# Designing an antibody Fv against a diatom ClpS domain

The target is a ClpS core domain-containing adaptor protein from the diatom class Coscinodiscophyceae, possibly just one domain of it. The binder is an antibody Fv, numbered sequentially along each chain.

Target sequence: MTLSAGPAVLDKPATKKEEKVDKEAKKESAGAKSKGWAVRLYNDPMNKREFVARCLTEVCGLNDGSAYQVMMAAHQFGRSVIGNYHLEMAELYRDQLTEHGLVVDMVPLDDE

Starting design: VH: QVQLQQSGAELVKPGASVKLSCKASGYTFINYDMNWVRQRPEQGLEWIGWITPTLNITQYNEKFKGKATLTTDTSSSTAYMQLSRLTSEDSAVYFCARGGELNTLAYWGQGTLVTVSA VL: DIVMTQSPATLSVTPGDRVSLSCRASQSISSDLHWYQQKSHESPRLLIKYAKDLMSGIPSRFSGSGSGSDFTLSINSVEPEDVGVYYCQNTLGIIYTFGAGTKLELK

Co-folded model of the target and the binder:
Amino acid sequence: MTLSAGPAVLDKPATKKEEKVDKEAKKESAGAKSKGWAVRLYNDPMNKREFVARCLTEVCGLNDGSAYQVMMAAHQFGRSVIGNYHLEMAELYRDQLTEHGLVVDMVPLDDE
Amino acid sequence: QVQLQQSGAELVKPGASVKLSCKASGYTFINYDMNWVRQRPEQGLEWIGWITPTLNITQYNEKFKGKATLTTDTSSSTAYMQLSRLTSEDSAVYFCARGGELNTLAYWGQGTLVTVSA
Amino acid sequence: DIVMTQSPATLSVTPGDRVSLSCRASQSISSDLHWYQQKSHESPRLLIKYAKDLMSGIPSRFSGSGSGSDFTLSINSVEPEDVGVYYCQNTLGIIYTFGAGTKLELK
Repeated sequence: MTLSAGPAVLDKPATKKEEKVDKEAKKESAGAKSKGWAVRLYNDPMNKREFVARCLTEVCGLNDGSAYQVMMAAHQFGRSVIGNYHLEMAELYRDQLTEHGLVVDMVPLDDE
Repeated sequence: QVQLQQSGAELVKPGASVKLSCKASGYTFINYDMNWVRQRPEQGLEWIGWITPTLNITQYNEKFKGKATLTTDTSSSTAYMQLSRLTSEDSAVYFCARGGELNTLAYWGQGTLVTVSA
Repeated sequence: DIVMTQSPATLSVTPGDRVSLSCRASQSISSDLHWYQQKSHESPRLLIKYAKDLMSGIPSRFSGSGSGSDFTLSINSVEPEDVGVYYCQNTLGIIYTFGAGTKLELK
């Protein structure tokens, strides 16, 4: 998965179906949709590739293929998008990945 | 409204340095990368680099490494670019631009003219 | 660095003409390609993001197509106000590069 292109769809966390359903319903009732937040991974030569990929699977719920692709994109291009998430989930993943020693940030997808 | 207000024109001598500013308003400054773009007279656009205010991480076009230095002051929502060891080849209009959507440049400052003349 | 090659360098047209502007990347950039218009003495204006997505407020006569390494900006019926220079920009990864531009002018 090449994650630097077209991150127009919010990625779903693997483990929180009930919470996600409630958020989807509230988005519909609010009458406007937010594209959410992109969580971005930066290349860091101090972290081994397998460790980075494992953090992505364990924290963000990416399957092995997606985690590898995100890690390799950061390695090859310096920065890659892990996924797009609603605010609370983006903050959680950003914080947890940072606690594991990864260099990450989050940016809004909406420019308004 | 998102606005990027750039500092005024500069007339400088070869060998000098100049520090250009780009004051942002109408959005949360630390949430977006700030980019800088050069346009020499009658020439196209050249991407110089970007800075992430949250992490203070920078990336530069290789052509501008050692020439341009990007910084920010988050308390004043201002991005800066210092250009060093100026030559006549550095005479140009310099733009700051904030991303609109991820990886795009939707909002541009008005540009700052830098003229390097003996 | 990924080199962006735009052609033609200059395009002279009559209002009402259908035109296409080419942008090629030196390697695949998926759809991380954006188009800008710059009119005389103005800052650039983002027209199309991600190869095909027309920005709000841009006339529907503009469209974008392509993916990978070959991209096209089309103007289906040129108007006099479309005069200017059009740039493509690669944003794959962390190094952003512009093409040299295509100048659109009236005959």

The starting site centres on the target's strands, which present basic Arg40 and Arg79, acidic Asp105, and the rings of Trp37, Tyr42 and Pro108. All structures and binding changes here are computed predictions, not laboratory measurements. Each variant is compared with its parent, the best design so far.

## 1. Light-chain I94F

Light-chain Ile94, in CDR-L3, rests against target Gly78. With phenylalanine, the variant ranks about the same, and the parent stays. The ring reaches target Arg79 and Ser80 in a shifted pose. Heavy-chain contacts with target Glu112 appear while light-chain Tyr96 loses its hydrogen bond to Arg79, so gains and losses may cancel.

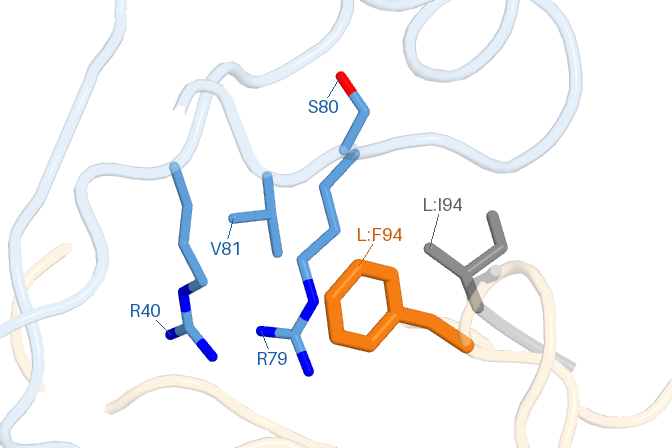
Light-chain I94F near target Arg79 and Ser80, with the old side chain gray, the new one orange and target residues blue. These views use one predicted model apiece and draw its polar contacts as dashes; the text goes by what most predictions agree on, which may be fewer bonds.

## 2. Heavy-chain Y32I/L55F/L102D and light-chain K49S

Heavy-chain Tyr32 contacts target Pro108, Leu55 contacts target Tyr42 and Asp105, and Leu102 grazes the surface. Light-chain Lys49 has no stable contact. The variant ranks far worse. It yields no reliable pose, and no single mutation can be blamed.

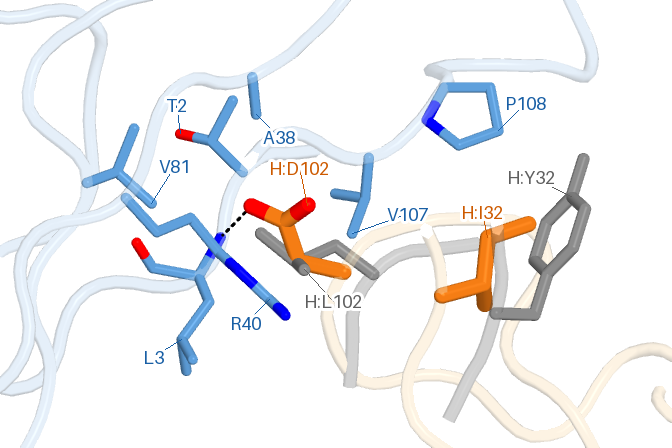
Heavy-chain L102D and Y32I near target Ala38, Val81 and Pro108.

## 3. Heavy-chain L102I and light-chain Y50N

Heavy-chain Leu102, in CDR-H3, brushes target Pro7, Ala38 and Val81, while light-chain Tyr50 lies against target Gly6. The pair is predicted to be harmless but is not kept. Neither replacement holds a contact, suggesting that the old ones contribute little here.

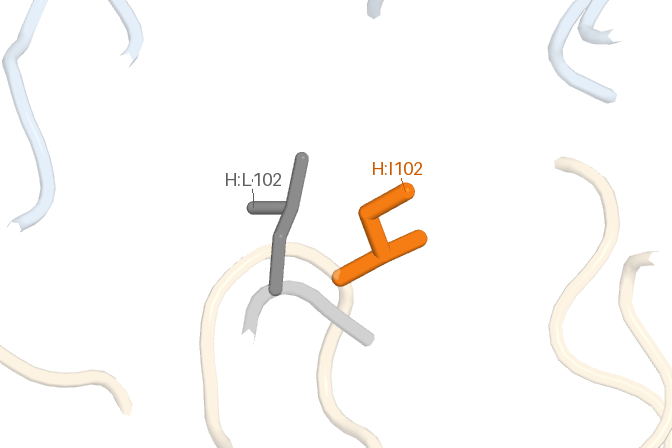
Heavy-chain L102I, with no target residue close enough to draw.

## 4. Heavy-chain D33K/I57F

Heavy-chain Asp33, in CDR-H1, forms salt bridges with target Arg40 and Arg79, and Ile57 touches target Tyr42. This variant is predicted to bind far worse, with no dependable pose. A lysine facing two arginines would replace attraction with repulsion, though I57F may contribute too.

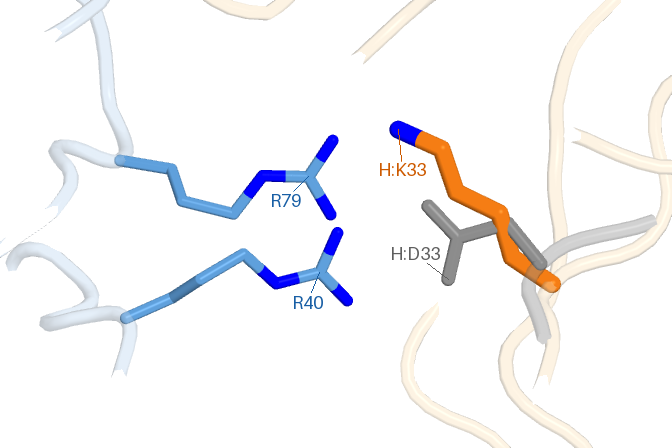
Heavy-chain D33K, overlaid on the parent's pose, beside target Arg40 and Arg79.

## 5. Heavy-chain T52N and light-chain S31N

Heavy-chain Thr52, in CDR-H2, only skims target Arg40, Tyr42, Arg79 and Asp105; light-chain Ser31 skims target Ala5. The variant ranks better and becomes the parent. Heavy-chain Asn52 hydrogen-bonds to Tyr42 and Asp105, while light-chain Asn31 makes no lasting contact. The amide's longer reach plausibly offsets packing lost at heavy-chain Trp50 and Ile57, but neither mutation is tested alone.

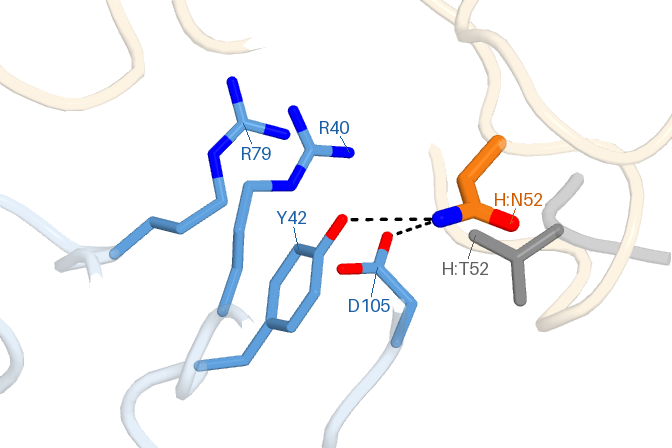
Heavy-chain T52N among target Arg40, Tyr42, Arg79 and Asp105.

## 6. Heavy-chain L55I

Heavy-chain Leu55, in CDR-H2, lies against target Tyr42 and Asp105. Isoleucine leaves the ranking essentially unchanged, so leucine stays. The new residue keeps only Tyr42, and the light-chain Gly93 backbone gains a hydrogen bond to target Arg79. Either medium-sized aliphatic side chain appears to fit.

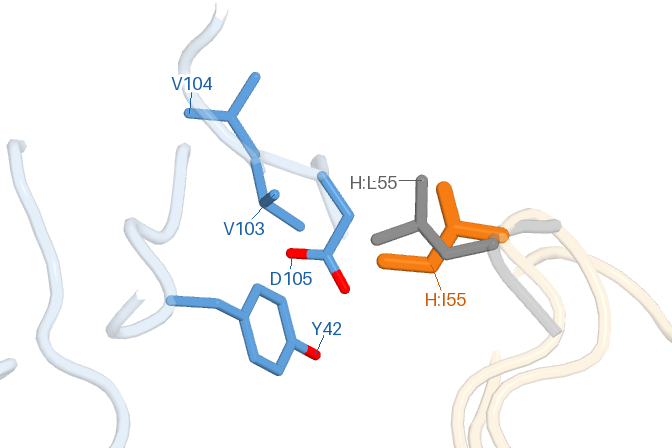
Heavy-chain L55I near target Tyr42 and Asp105.

## 7. Heavy-chain D33P

Heavy-chain Asp33 pairs with target Arg40 and Arg79, though it also sits near the like charge of target Asp105. Proline is predicted to be very harmful, and no credible pose emerges. Both replacements tried here remove the carboxylate, suggesting that its salt bridges anchor the complex. Proline may also distort the loop.

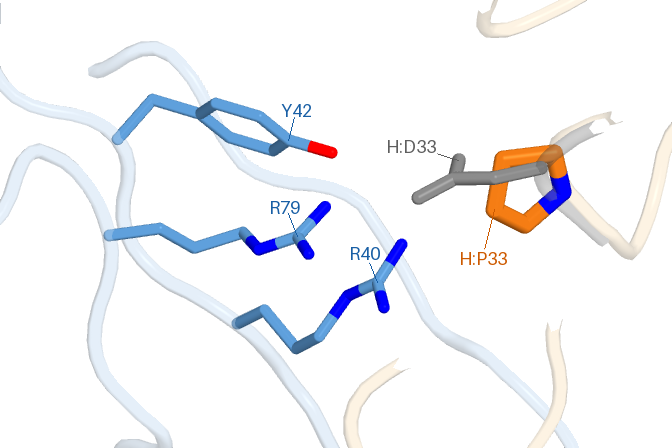
Heavy-chain D33P, overlaid on the parent's pose, near target Arg40, Tyr42 and Arg79.

## 8. Heavy-chain N31D and light-chain D53T

Heavy-chain Asn31 contacts target Trp37 and Pro108, and light-chain Asp53 forms a salt bridge with target Lys23. The variant ranks level with the parent, which stays. Heavy-chain Asp31 keeps both contacts, while light-chain Thr53 merely brushes target Ala5. The lost bridge seems dispensable, unless regained packing between heavy-chain Trp50 and target Arg79 compensates.

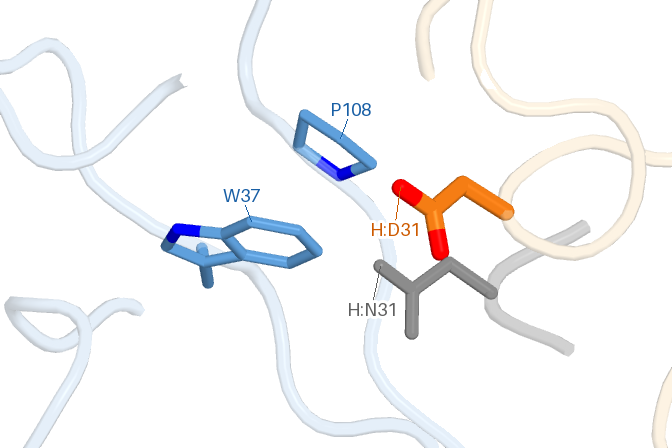
Heavy-chain N31D beside target Trp37 and Pro108.

## 9. Heavy-chain L55W

Tryptophan replaces heavy-chain Leu55, which touches target Tyr42 and Asp105. The variant is predicted to bind worse. The indole hydrogen-bonds to the target Val104 backbone but gives up leucine's packing. Although heavy-chain Trp50 and Ile57 regain contacts, the ring is probably too bulky for this spot.

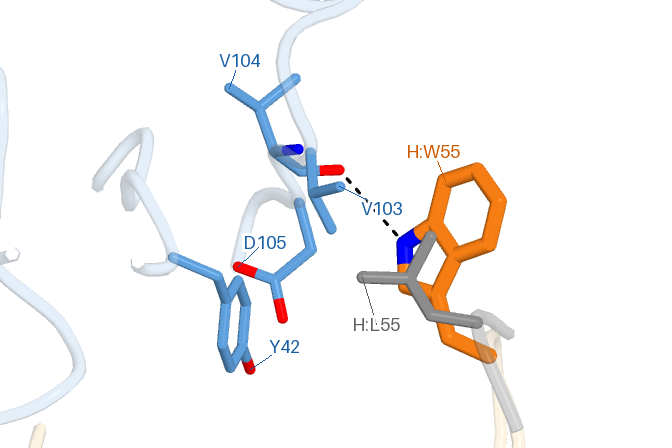
Heavy-chain L55W near target Tyr42, Val104 and Asp105.

## 10. Heavy-chain N31Y/Y32R/E101V and light-chain L92I

Heavy-chain Asn31 touches target Trp37 and Pro108, Tyr32 touches target Val107 and Pro108, and Glu101 lies near the like charge of target Glu18. Light-chain Leu92 meets target Phe77. Together the mutations are predicted to be helpful, and all are carried forward.

Heavy-chain Arg32 forms salt bridges with target Asp110 and Asp111 and hydrogen-bonds to the Pro108 and Asp110 backbone. Heavy-chain Val101 nestles against target Val107, Leu109 and Glu112, its backbone bonding to target Arg40. Heavy-chain Tyr31 and light-chain Ile92 keep their predecessors' partners. Adding a positive charge and removing a negative one probably suits the target's acidic tail, but the credit cannot be divided.

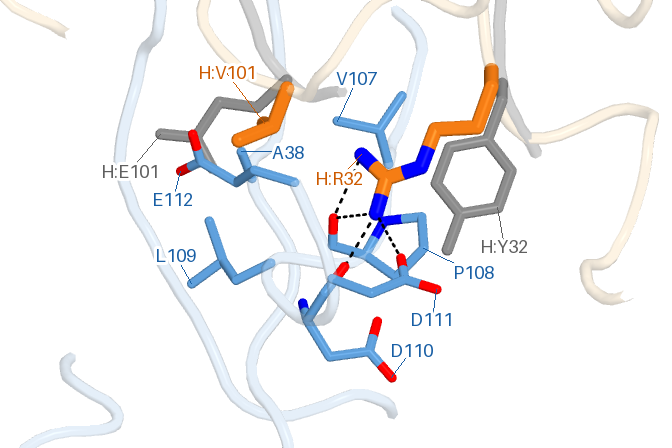
Heavy-chain E101V and Y32R along target Val107 to Glu112.

## 11. Heavy-chain R98K

Heavy-chain Arg98, at the base of CDR-H3, forms a salt bridge with target Asp111 and hydrogen-bonds to the Asp111 and Glu112 backbone. With lysine, the variant ranks worse. The bridge survives, but the backbone bonds disappear, as does one between light-chain Tyr50 and Glu112. Charge alone seems insufficient: arginine's guanidinium can hold several partners at once.

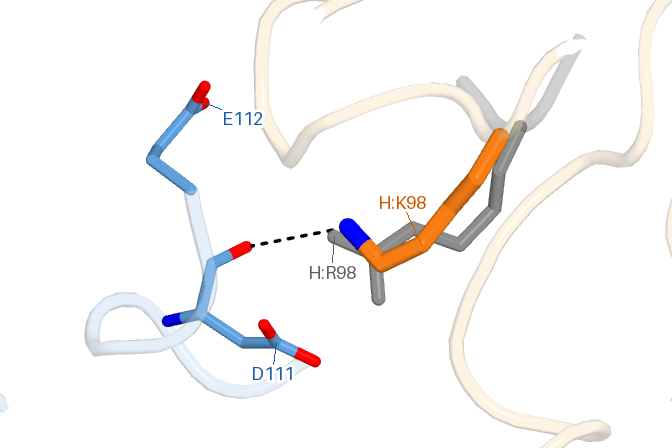
Heavy-chain R98K beside target Asp111 and Glu112.

## 12. Heavy-chain L102N

Heavy-chain Leu102 makes only glancing contact with target Val81 and Glu112. The asparagine variant is predicted to bind far better and becomes the parent. Asn102 touches the same residues just as lightly. As the pose shifts, heavy-chain Ile57 regains target Tyr42, while other contacts lapse, including the bridge from heavy-chain Arg32 to target Asp111. The contacts do not explain the gain.

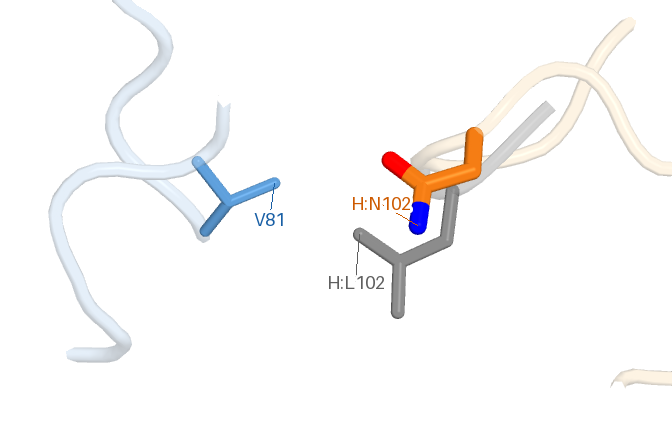
Heavy-chain L102N near target Val81.

## 13. Heavy-chain R32M/N102I/N103E/Y107M

Heavy-chain Arg32 bonds to the target backbone at Pro108 and Asp110. Heavy-chain Asn102, Asn103 and Tyr107 lightly touch the target around Arg79, Val81 and the tail. The combination ranks far worse. Met32 keeps Pro108 packing without the hydrogen bonds, Ile102 and Glu103 lose contact, and heavy-chain Val101 loses its backbone bonds. A weaker polar network is a likely cause, though no mutation is isolated.

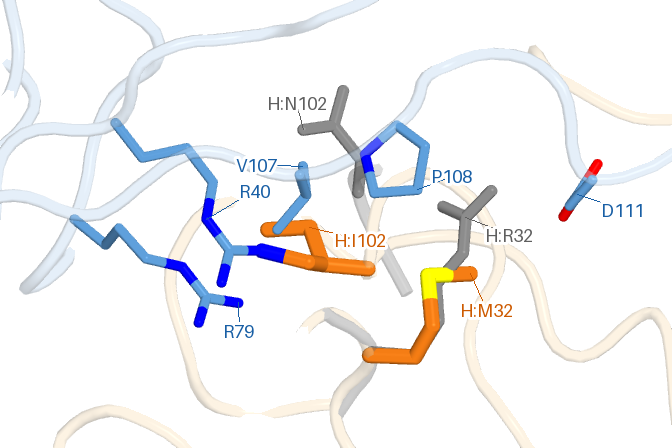
Heavy-chain R32M and N102I with target Arg40, Arg79, Pro108 and Asp111.

## 14. Heavy-chain Y31F

Heavy-chain Tyr31 sits against target Trp37 and Pro108. Removing its hydroxyl is predicted to be harmless, and the parent stays. Phenylalanine keeps both contacts and adds target Ala25, so the hydroxyl appears unnecessary.

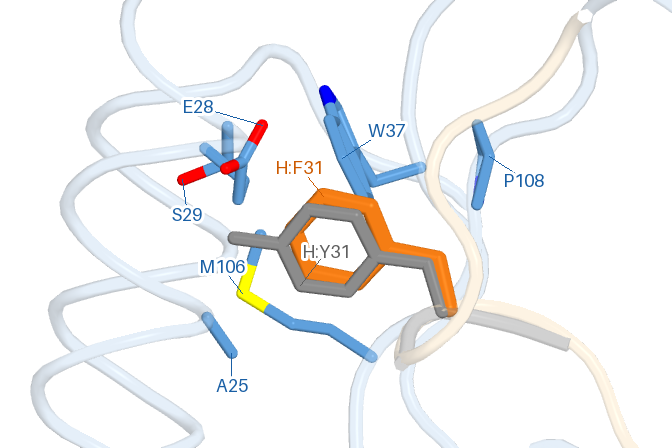
Heavy-chain Y31F near target Ala25, Trp37 and Pro108.

## 15. Heavy-chain G26N and light-chain I94F

Heavy-chain Gly26 has no stable contact. Light-chain Ile94 now touches target Gly78 and Arg79 and shares a backbone hydrogen bond with target Phe77. The variant is predicted to bind far worse. Asn26 stays clear of the target, while Phe94 moves to Arg79 and Ser80, losing the backbone bond. Heavy-chain Arg32 and Arg98 also lose some tail contacts. Since I94F was neutral earlier, either losing glycine's flexibility or the changed context may be responsible.

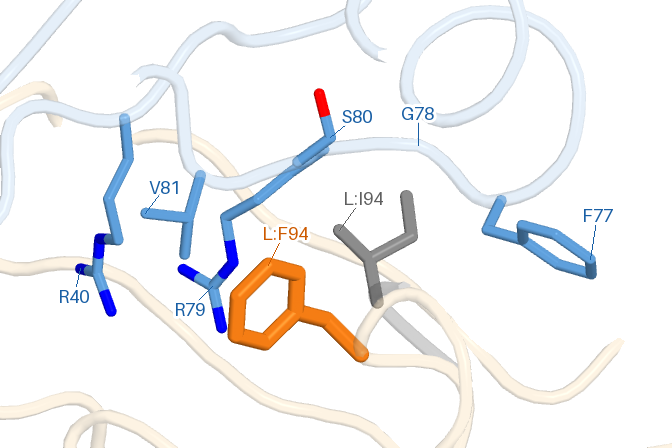
Light-chain I94F near target Phe77, Gly78, Arg79 and Ser80.

## 16. Heavy-chain Y27F/R32K/L55W/N102L

On the heavy chain, Tyr27 has no regular partner, Arg32 bonds to the target Pro108 and Asp110 backbone, Leu55 touches target Tyr42 and Asp105, and Asn102 grazes target Val81 and Glu112. The variant ranks far worse. Phe27 brushes target Glu28, Lys32 trades the Asp110 backbone bond for a salt bridge, Trp55 again bonds to target Val104, and Leu102 loses contact. Earlier single mutations make L55W and N102L the likeliest causes.

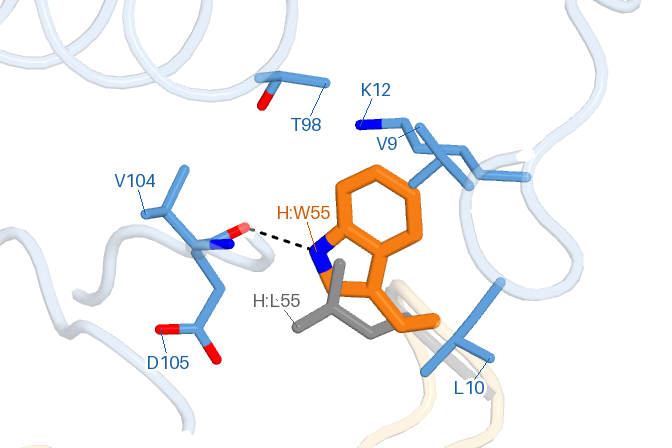
Heavy-chain L55W near target Val104 and Asp105.

## What this target wants

The best design is variant 12, carrying heavy-chain N31Y/Y32R/T52N/E101V/L102N and light-chain S31N/L92I. It ranks far better than the start, with a confidently predicted interface.

Final design: VH: QVQLQQSGAELVKPGASVKLSCKASGYTFIYRDMNWVRQRPEQGLEWIGWINPTLNITQYNEKFKGKATLTTDTSSSTAYMQLSRLTSEDSAVYFCARGGVNNTLAYWGQGTLVTVSA VL: DIVMTQSPATLSVTPGDRVSLSCRASQSISNDLHWYQQKSHESPRLLIKYAKDLMSGIPSRFSGSGSGSDFTLSINSVEPEDVGVYYCQNTIGIIYTFGAGTKLELK

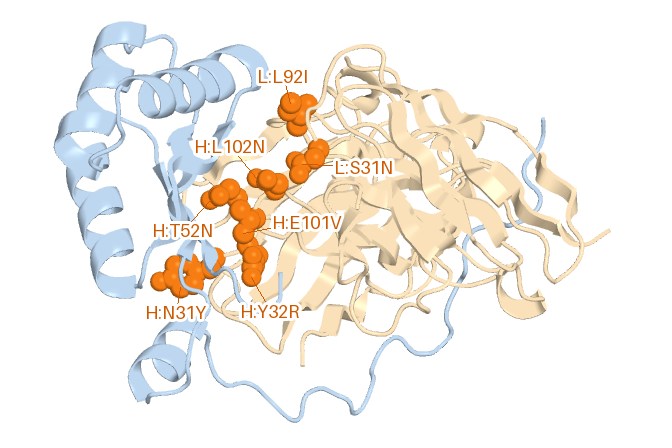
The final complex, with the target pale blue, the binder pale orange and the changed side chains as orange spheres.

The predictions favor complementary charges on the heavy chain: Asp33 against target Arg40 and Arg79, and arginines at 32 and 98 bonding to the backbone of the acidic tail. They also favor heavy-chain Asn52 and a medium aliphatic residue at 55 beside target Tyr42 and Asp105, Val101 against target Val107, and Asn102, whose benefit remains unexplained. The support for Arg32, Asn52 and Val101 comes only from combined mutations.

Heavy-chain position 31 accepts either tyrosine or phenylalanine against target Trp37 and Pro108. On the light chain, Ile92 and Ile94 cover target Phe77 to Arg79, Tyr96 bonds to Arg79, and Lys49 and Tyr50 hold target Glu112.

On the heavy chain, the predictions argue against removing the acid at 33, placing tryptophan at 55, substituting lysine at 98, or returning to leucine at 102.